Mutational analysis of a minibinder designed against MGME1

The target was mitochondrial genome maintenance exonuclease 1 (MGME1, UniProt Q9BQP7).

Target sequence: VPQNWFPIFNPERSDKPNASDPSVPLKIPLQRNVIPSVTRVLQQTMTKQQVFLLERWKQRMILELGEDGFKEYTSNVFLQGKRFHEALESILSPQETLKERDENLLKSGYIESVQHILKDVSGVRALESAVQHETLNYIGLLDCVAEYQGKLCVIDWKTSEKPKPFIQSTFDNPLQVVAYMGAMNHDTNYSFQVQCGLIVVAYKDGSPAHPHFMDAELCSQYWTKWLLRLEEYTEKKKNQ

Starting binder sequence: SPERLEEIIRKLEEAVKLFEEGKIEEALDILWEVLEELLELIEETGDPELYEILLRVFEALDLIDEGRPEEAIRILEEAIRRLEELIE

Structure prediction before any mutation:
């Protein structure tokens, strides 16, 4: 049980779109400051299981590829993920036309993988937009806020080289989603709130992506776990 | 600690039952708990058999994600037998 509990939802805000809302998704710029990001908090508070898997994977890859080969491999994986997010922002932006998009960016297996998900996505409210929790003192950059099958969601897009058909196999992704959600719901740059989450895991070979929908109850359960990780992070930094 | 090994066995048996009932996500939650406890015991004891059992449980997790639950169950049942040998 976290010592510094704070609600994930804001009862003063509606989760319904305002008819006068702008037609352009919000894109709040990320401001660099001294408070930690969601991803930094999670990286610094990894579980023993996560550390073991990461270290074992690194050692096996270095044995197979050599240190230089491993560095090149990881750089390519990072670039592919960056390209994927750039493509999705382009696809979901109402201001871009098809001919303004890089055709090669749109011709990836990852984009093919998410096509069946994208058909159910509408009402995009935010893209690549900063969130800040001023009370709990953390910041993040969320991928997307949009309706998925009629539910307004914080949507997080991930690439994976292994199948992730169950949310239990997505490691800290649910924590990332609820951390962004909780920050957005209390951030003065936003006038609405979101109570559902969606993790979409995409595959390089174009296989159908796995969606992991998180209703409000599940988000609340993961929010408690996020608060514990943030508390752990804060304690570690006090002892530095 | 025989008590901690017995608890791990009980959790693995519960996970196998849940996999057999098609309750995959509940079983996965239990397996992640087992992995945490195994890592703590390995850190405390240095027992190489526990390390081997840990690797088999991770293999079972991969098989579940690959849609091969029958193979995962067989691995978990063998892990249970290996843990029982450590108590005896």
């Amino acid at each position: 049980v976290p010592q510094n509990w704070f609600p994930i939802f804001n009862p003063e805000r509606s989760d319904k779109p305002n008819a006068s809302d702008p037609s352009v998704p919000l894109k709040i710029p990320l401001q660099r400051n001294v408070i930690p990001s969601v991803t930094r908090v999670l990286q610094q508070t990894m579980t023993k299981q996560q550390v073991f898997l990461l270290e074992r994977w690194k050692q096996r890859m270095i044995l197979e590829l050599g240190e230089d080969g491993f560095k090149e491999y990881t750089s390519n994986v990072f670039l592919q993920g960056k390209r994927f997010h750039e493509a999705l922002e382009s696809i979901l932006s109402p201001q871009e036309t098809l001919k303004e998009r890089d055709e090669n960016l749109l011709k990836s297996g990852y984009i093919e993988s998410v096509q069946h998900i994208l058909k159910d996505v509408s009402g995009v409210r935010a893209l690549e937009s900063a969130v800040q929790h001023e009370t709990l003192n953390y910041i993040g950059l969320l991928d997307c806020v949009a309706e998925y099958q009629g539910k307004l969601c914080v949507i997080d897009w991930k690439t994976s080289e292994k199948p992730k058909p169950f949310i239990q196999s997505t490691f800290d992704n649910p924590l990332q989603v609820v951390a962004y959600m909780g920050a957005m719901n209390h951030d003065t740059n936003y006038s609405f709130q979101v109570q559902c989450g969606l993790i979409v895991v995409a595959y390089k070979d174009g296989s159908p992506a796995h969606p992991h929908f998180m209703d409000a109850e599940l988000c609340s359960q993961y929010w408690t776990k996020w608060l514990l990780r943030l508390e752990e992070y804060t304690e570690k930094k006090k002892n530095q | 600690s025989p008590e901690r090994l017995e608890e791990i066995i009980r959790k693995l048996e519960e996970a196998v039952k849940l996999f057999e009932e098609g309750k995959i996500e509940e079983a996965l939650d239990i397996l992640w708990e087992v992995l945490e406890e195994l890592l703590e015991l390995i850190e405390e004891t240095g027992d190489p058999e526990l390390y081997e059992i840990l690797l088999r449980v991770f293999e079972a997790l991969d098989l579940i994600d690959e849609g091969r639950p029958e193979e995962a169950i067989r691995i978990l049942e063998e892990a249970i037998r290996r843990l029982e040998e450590l108590i005896e």

All structures and effects on binding were computed rather than measured, and should be read as plausible estimates.

The first design introduced E59W, and predicted binding worsened greatly. Binder E59, in helix 3, had no consistent target partner, and with tryptophan there the binder could not be placed reliably. The contacts did not reveal why.

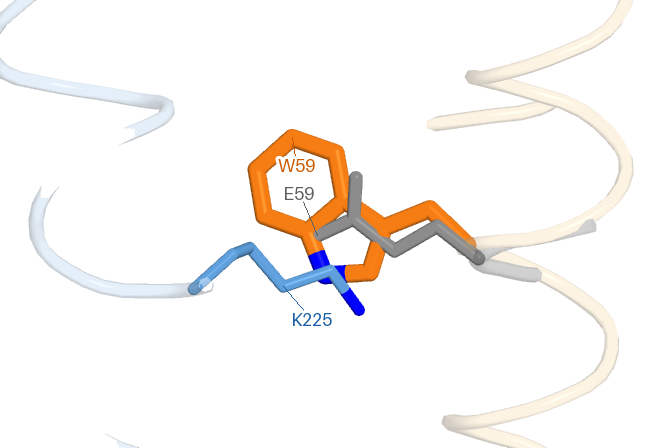
E59W and target K225, with the old binder superimposed on the new pose (old side chain gray, new orange, target blue). Each close-up shows one of several predicted models, with close polar atoms joined by dashes; some don't hold up in repeat predictions, and the text doesn't count them.

The model suggested that E52L left affinity slightly lower than that of the starting design. Neither side chain at binder position 52 engaged the target steadily, and binder E43 gained packing against target K48, so the small loss was unexplained.

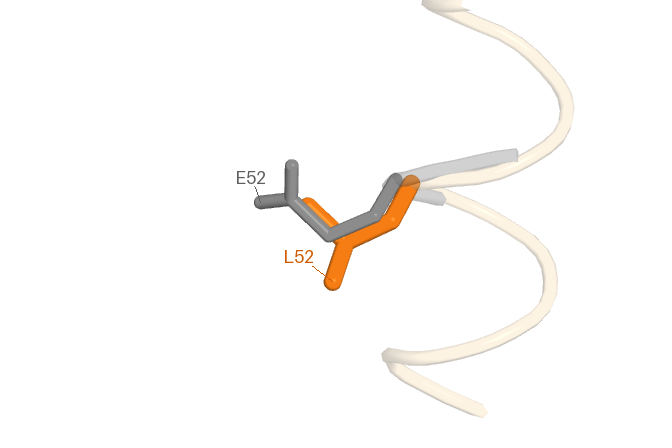
E52L, with no target residue near enough to draw.

With I24M, F58M, E59D and E66Y, predicted affinity increased slightly, and this design became the incumbent. Binder M24 kept the contact with target F166, M58 reached target R56 as well as F52 and L53, and D59 remained unengaged. Binder Y66 lay against target P163, which glutamate had only grazed; aromatic rings often pair well with proline. Neighboring contacts also shifted, and no single mutation could be credited.

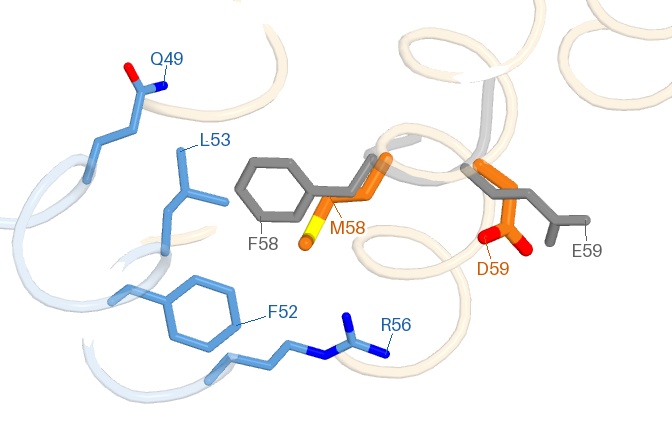
F58M and E59D with target Q49, F52, L53 and R56.

In the model, M24I with L39V appeared to leave the binder worse at binding than the incumbent. Binder I24 still met target F166, but the shorter V39 touched target K48 and Q49 and no longer reached F52. Binder W32 and L35 also lost their contacts with target Q49, suggesting a looser fit along helix 2.

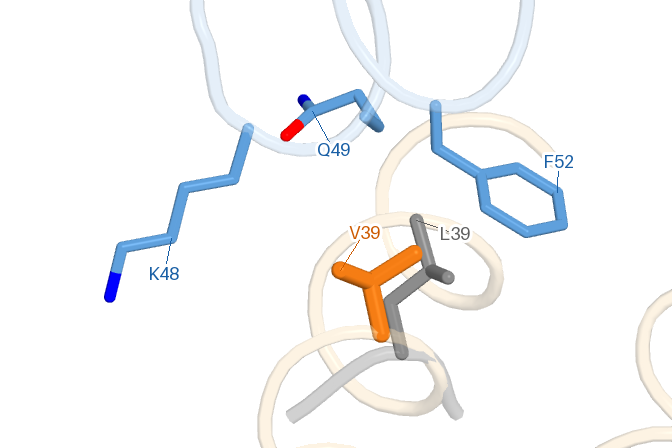
L39V with target K48, Q49 and F52.

L39I with Y66E was predicted to weaken binding. Binder I39 preserved packing on target Q49 and F52, whereas E66 largely withdrew from target P163. Other losses included the hydrogen bond from binder W32 to the target Q168 backbone and the salt bridge from binder E43 to target K48.

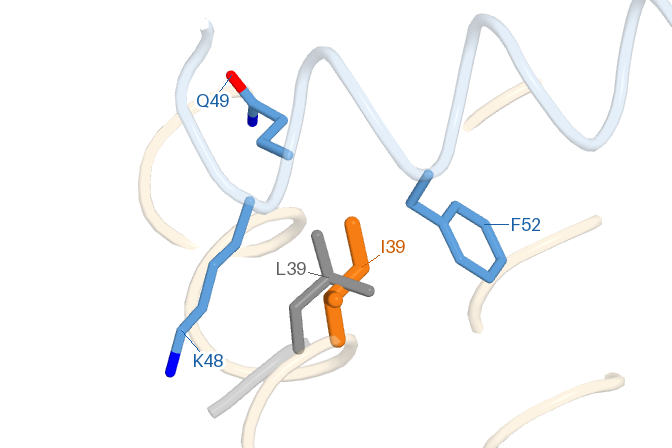
L39I with target K48, Q49 and F52.

The next design combined M24I and E25S, and predicted binding worsened slightly. Binder I24 stayed on target F166, while S25 exchanged glutamate's packing on target F166 and Q168 for hydrogen bonds to Q168. These may not have repaid the lost packing, particularly as Q168 also lost its backbone hydrogen bond with binder W32.

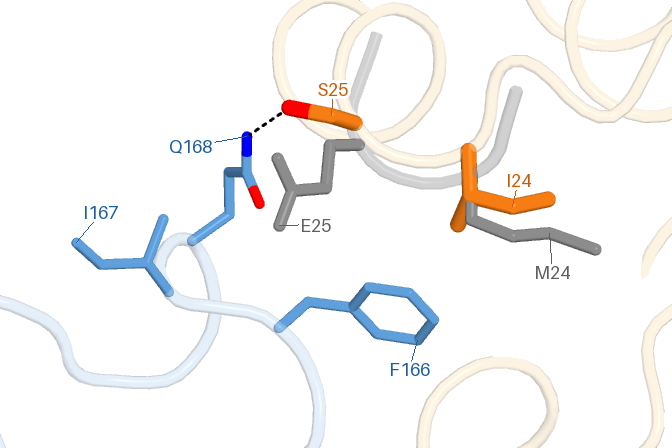
E25S and M24I with target F166, I167 and Q168.

The model suggested that M24I, L39I and E52L together left affinity lower than before. Both isoleucines retained their predecessors' target partners and binder L52 found none, but binder W32 again lost its hydrogen bond to target Q168. Branching close to the backbone may have subtly altered how helix 2 sat.

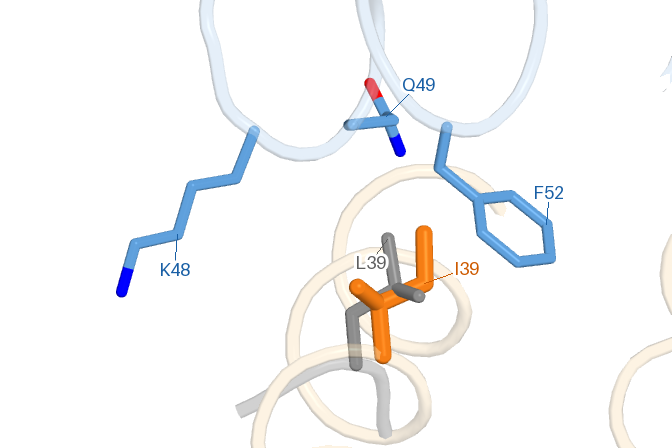
L39I beside target K48, Q49 and F52.

With M24I and E43Q, computed affinity decreased relative to the incumbent. Neutral binder Q43 could not form the salt bridge to target K48 and scarcely reached it. Although binder I24 still met target F166, binder E25 no longer did, and the W32 hydrogen bond to target Q168 disappeared. The missing charge was a plausible cause, but was not isolated.

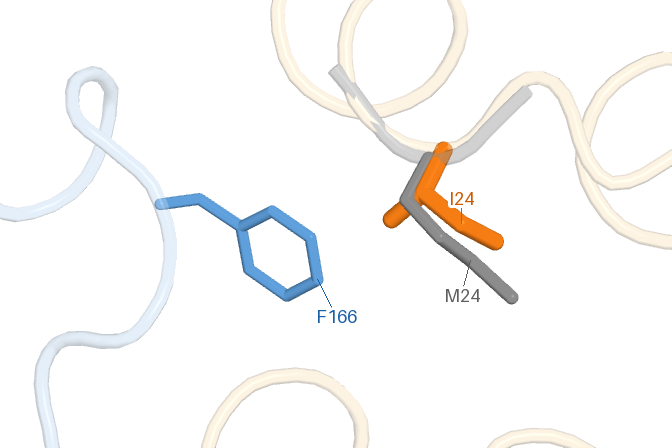
M24I with target F166.

In the model, M58I appeared to make the binder slightly better at binding, and it was carried forward. Binder I58 kept target F52 and L53 but released R56, while binder E36 replaced L35 against target Q49. A compact, less flexible side chain may have suited this hydrophobic patch better than methionine.

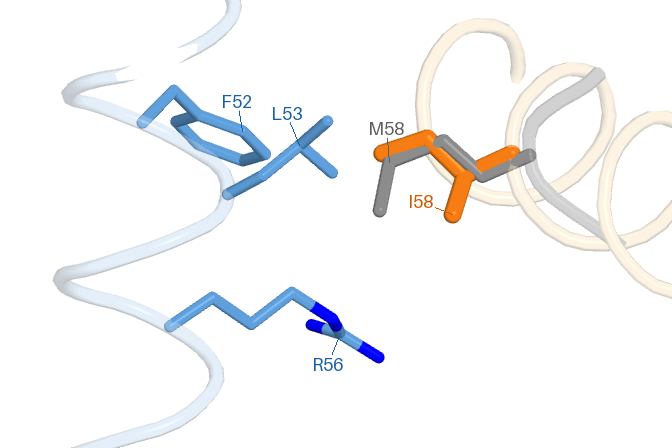
M58I with target F52, L53 and R56.

L39I, L55Q and D65S together were predicted to weaken binding severely. No dependable bound arrangement emerged. In the incumbent, binder L55 had rested against target R56, and binder D65 had touched target P165 and hydrogen-bonded to S169. Disturbing both supports of helix 3 at once may have been responsible.

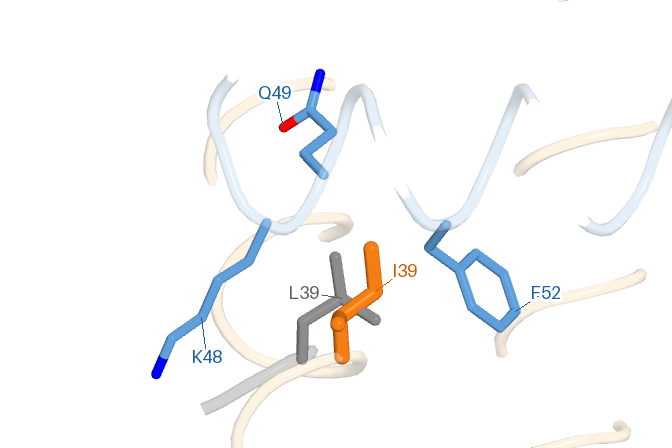
L39I near target K48, Q49 and F52.

Another design carried M24I, E25Q and I58M, and predicted binding worsened. Binder positions 24 and 58 kept their partners, but Q25 touched only target Q168, where glutamate had also met F166. Reduced coverage of that ring and reversal of the small gain at position 58 could both have contributed.

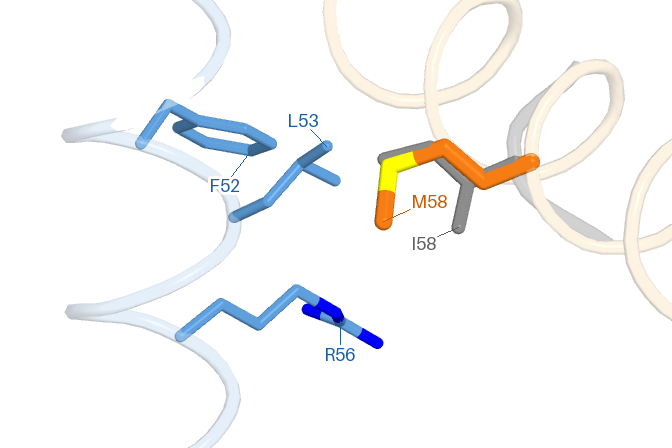
I58M with target F52, L53 and R56.

The model suggested that M24I, I58M and Y66L left affinity below the incumbent's. Binder L66 still contacted target P163 and M58 regained target R56, but binder E25 and E36 parted from target F166 and Q49, respectively. Reaching R56 was apparently not enough to offset the other changes.

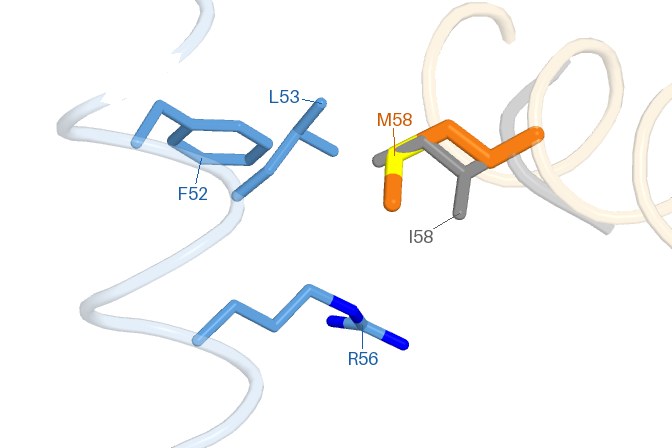
I58M beside target F52, L53 and R56.

With L39I alone, predicted affinity roughly matched that of the incumbent, which was retained. Like leucine, binder I39 lay against target K48, Q49 and F52. This tolerance suggested that earlier losses in designs containing L39I owed more to the accompanying mutations.

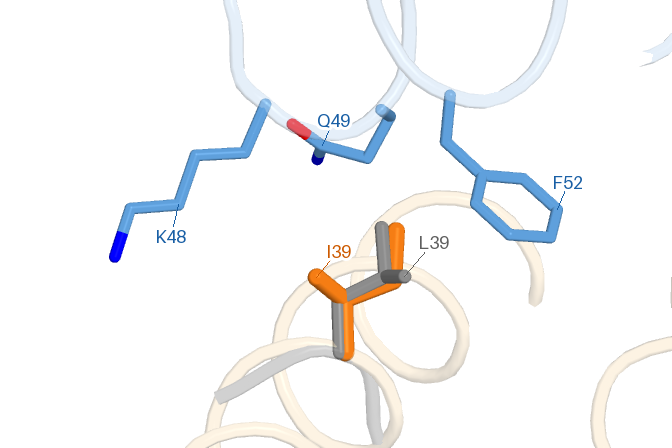
L39I alongside target K48, Q49 and F52.

In the model, D29E, L35M and L39I appeared to make the binder better at binding, and all three were kept. Binder E29 maintained the hydrogen bond to target Q168, and I39 kept leucine's partners. Where binder L35 had only brushed target Q49, the longer M35 packed against Q49 and L53, perhaps filling spare space. Binder E40 also gained a salt bridge to target K48. The individual contributions were not separated.

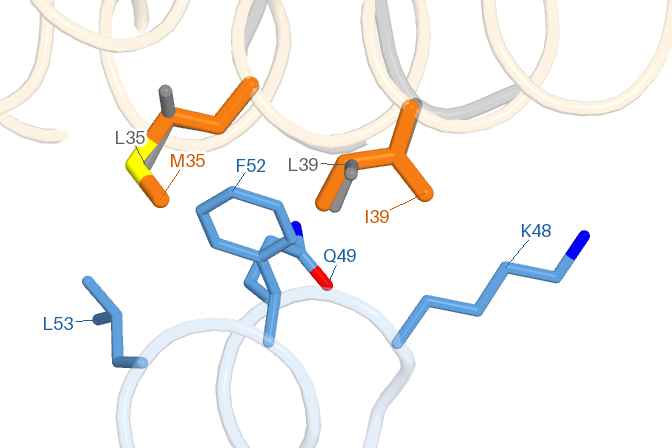
L39I and L35M with target K48, Q49, F52 and L53.

The following design paired M24F with D62Q, and predicted binding worsened greatly. Binder M24 had lain against target F166, whereas D62 had only skimmed target K162. A bulky ring or the loss of charge near that lysine might have been unfavorable, but the modelled complex was too uncertain to tell.

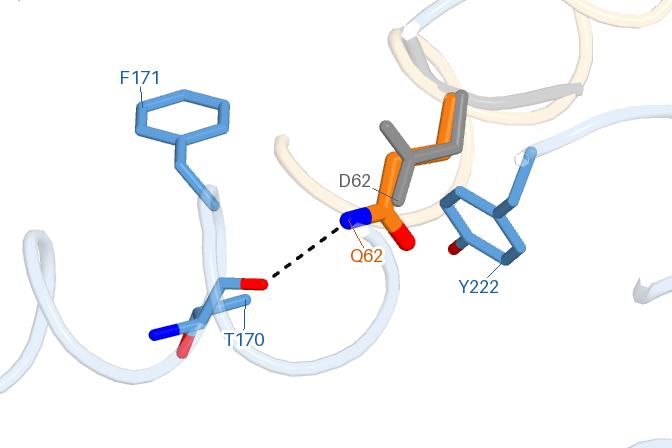
D62Q with target T170, F171 and Y222, with the old binder superimposed on the new pose.

The model suggested that L54I left affinity about where it was, and it was not adopted. Either isomer contacted target F52. Gains elsewhere, including a salt bridge from binder D62 to target K162, may have balanced losses such as the packing of binder Y51 on target F52.

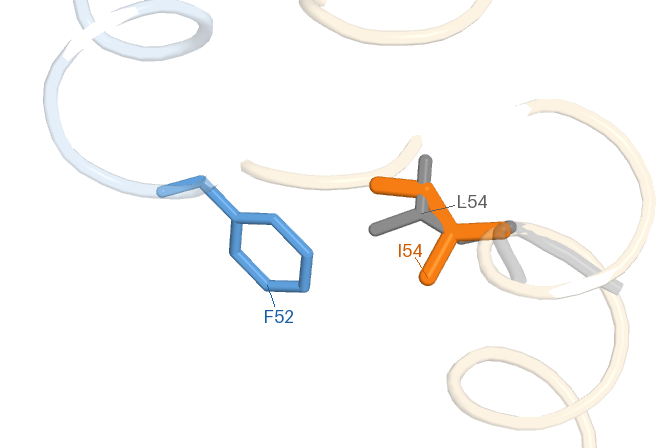
L54I with target F52.

With I58V and L61W, predicted affinity increased, and this design replaced the incumbent. The smaller binder V58 kept target L53 but gave up F52. Binder L61 had lacked a steady partner, whereas W61 packed against target Q168 and hydrogen-bonded to S169, as suits a broad ring bearing an NH donor. Binder W32 additionally reached target Q50. Valine may have made room for tryptophan, but neither mutation was tested alone.

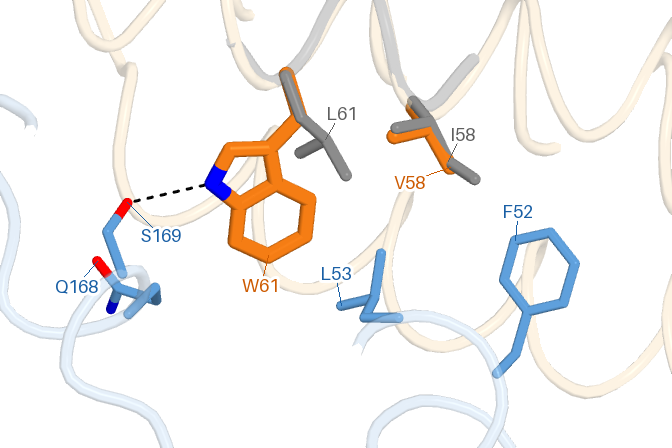
I58V and L61W with target F52, L53, Q168 and S169.

This design was the best overall and was predicted to bind far better than the starting binder. It carried I24M, D29E, L35M, L39I, F58V, E59D, L61W and E66Y.

Final binder sequence: SPERLEEIIRKLEEAVKLFEEGKMEEALEILWEVMEELIELIEETGDPELYEILLRVVDAWDLIDYGRPEEAIRILEEAIRRLEELIE

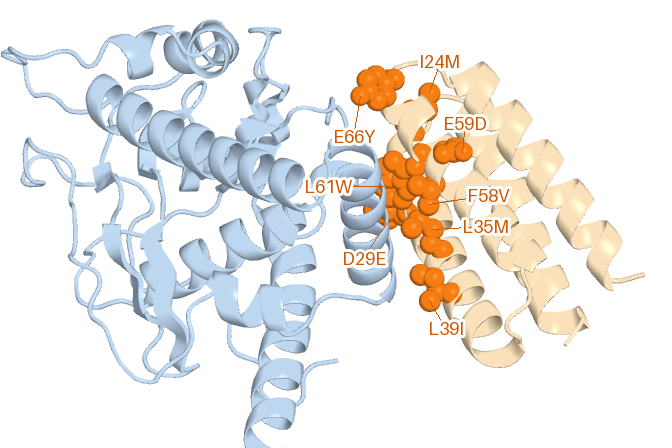
The final complex, with the target pale blue, the binder pale orange and side chains differing from the start as orange spheres.

The predictions favored a binder whose helices 2 and 3 covered two target patches. On the target helix spanning K48 to R56, they favored hydrophobic binder side chains: methionine at 35, leucine or isoleucine at 39 and 54, and a compact branched residue at 58, supported by Y51 and L55. Binder glutamates at 40 and 43 complemented target K48. Binder W32, which was never varied, bridged this helix and target F171.

On the target segment from P163 to S169, the preferred designs combined packing with hydrogen bonds. Binder M24, E25, L28 and I64 surrounded target F166, and binder Y66 covered target P163. Binder E29 hydrogen-bonded to target Q168, and binder W61 and D65 to target S169.

The predictions argued most directly against tryptophan at binder position 59. They also disfavored designs that replaced binder M24, E25 or Y66, shortened residue 39, neutralized E43 or D62, or combined L55Q with D65S, although each of these changes was seen only alongside other mutations.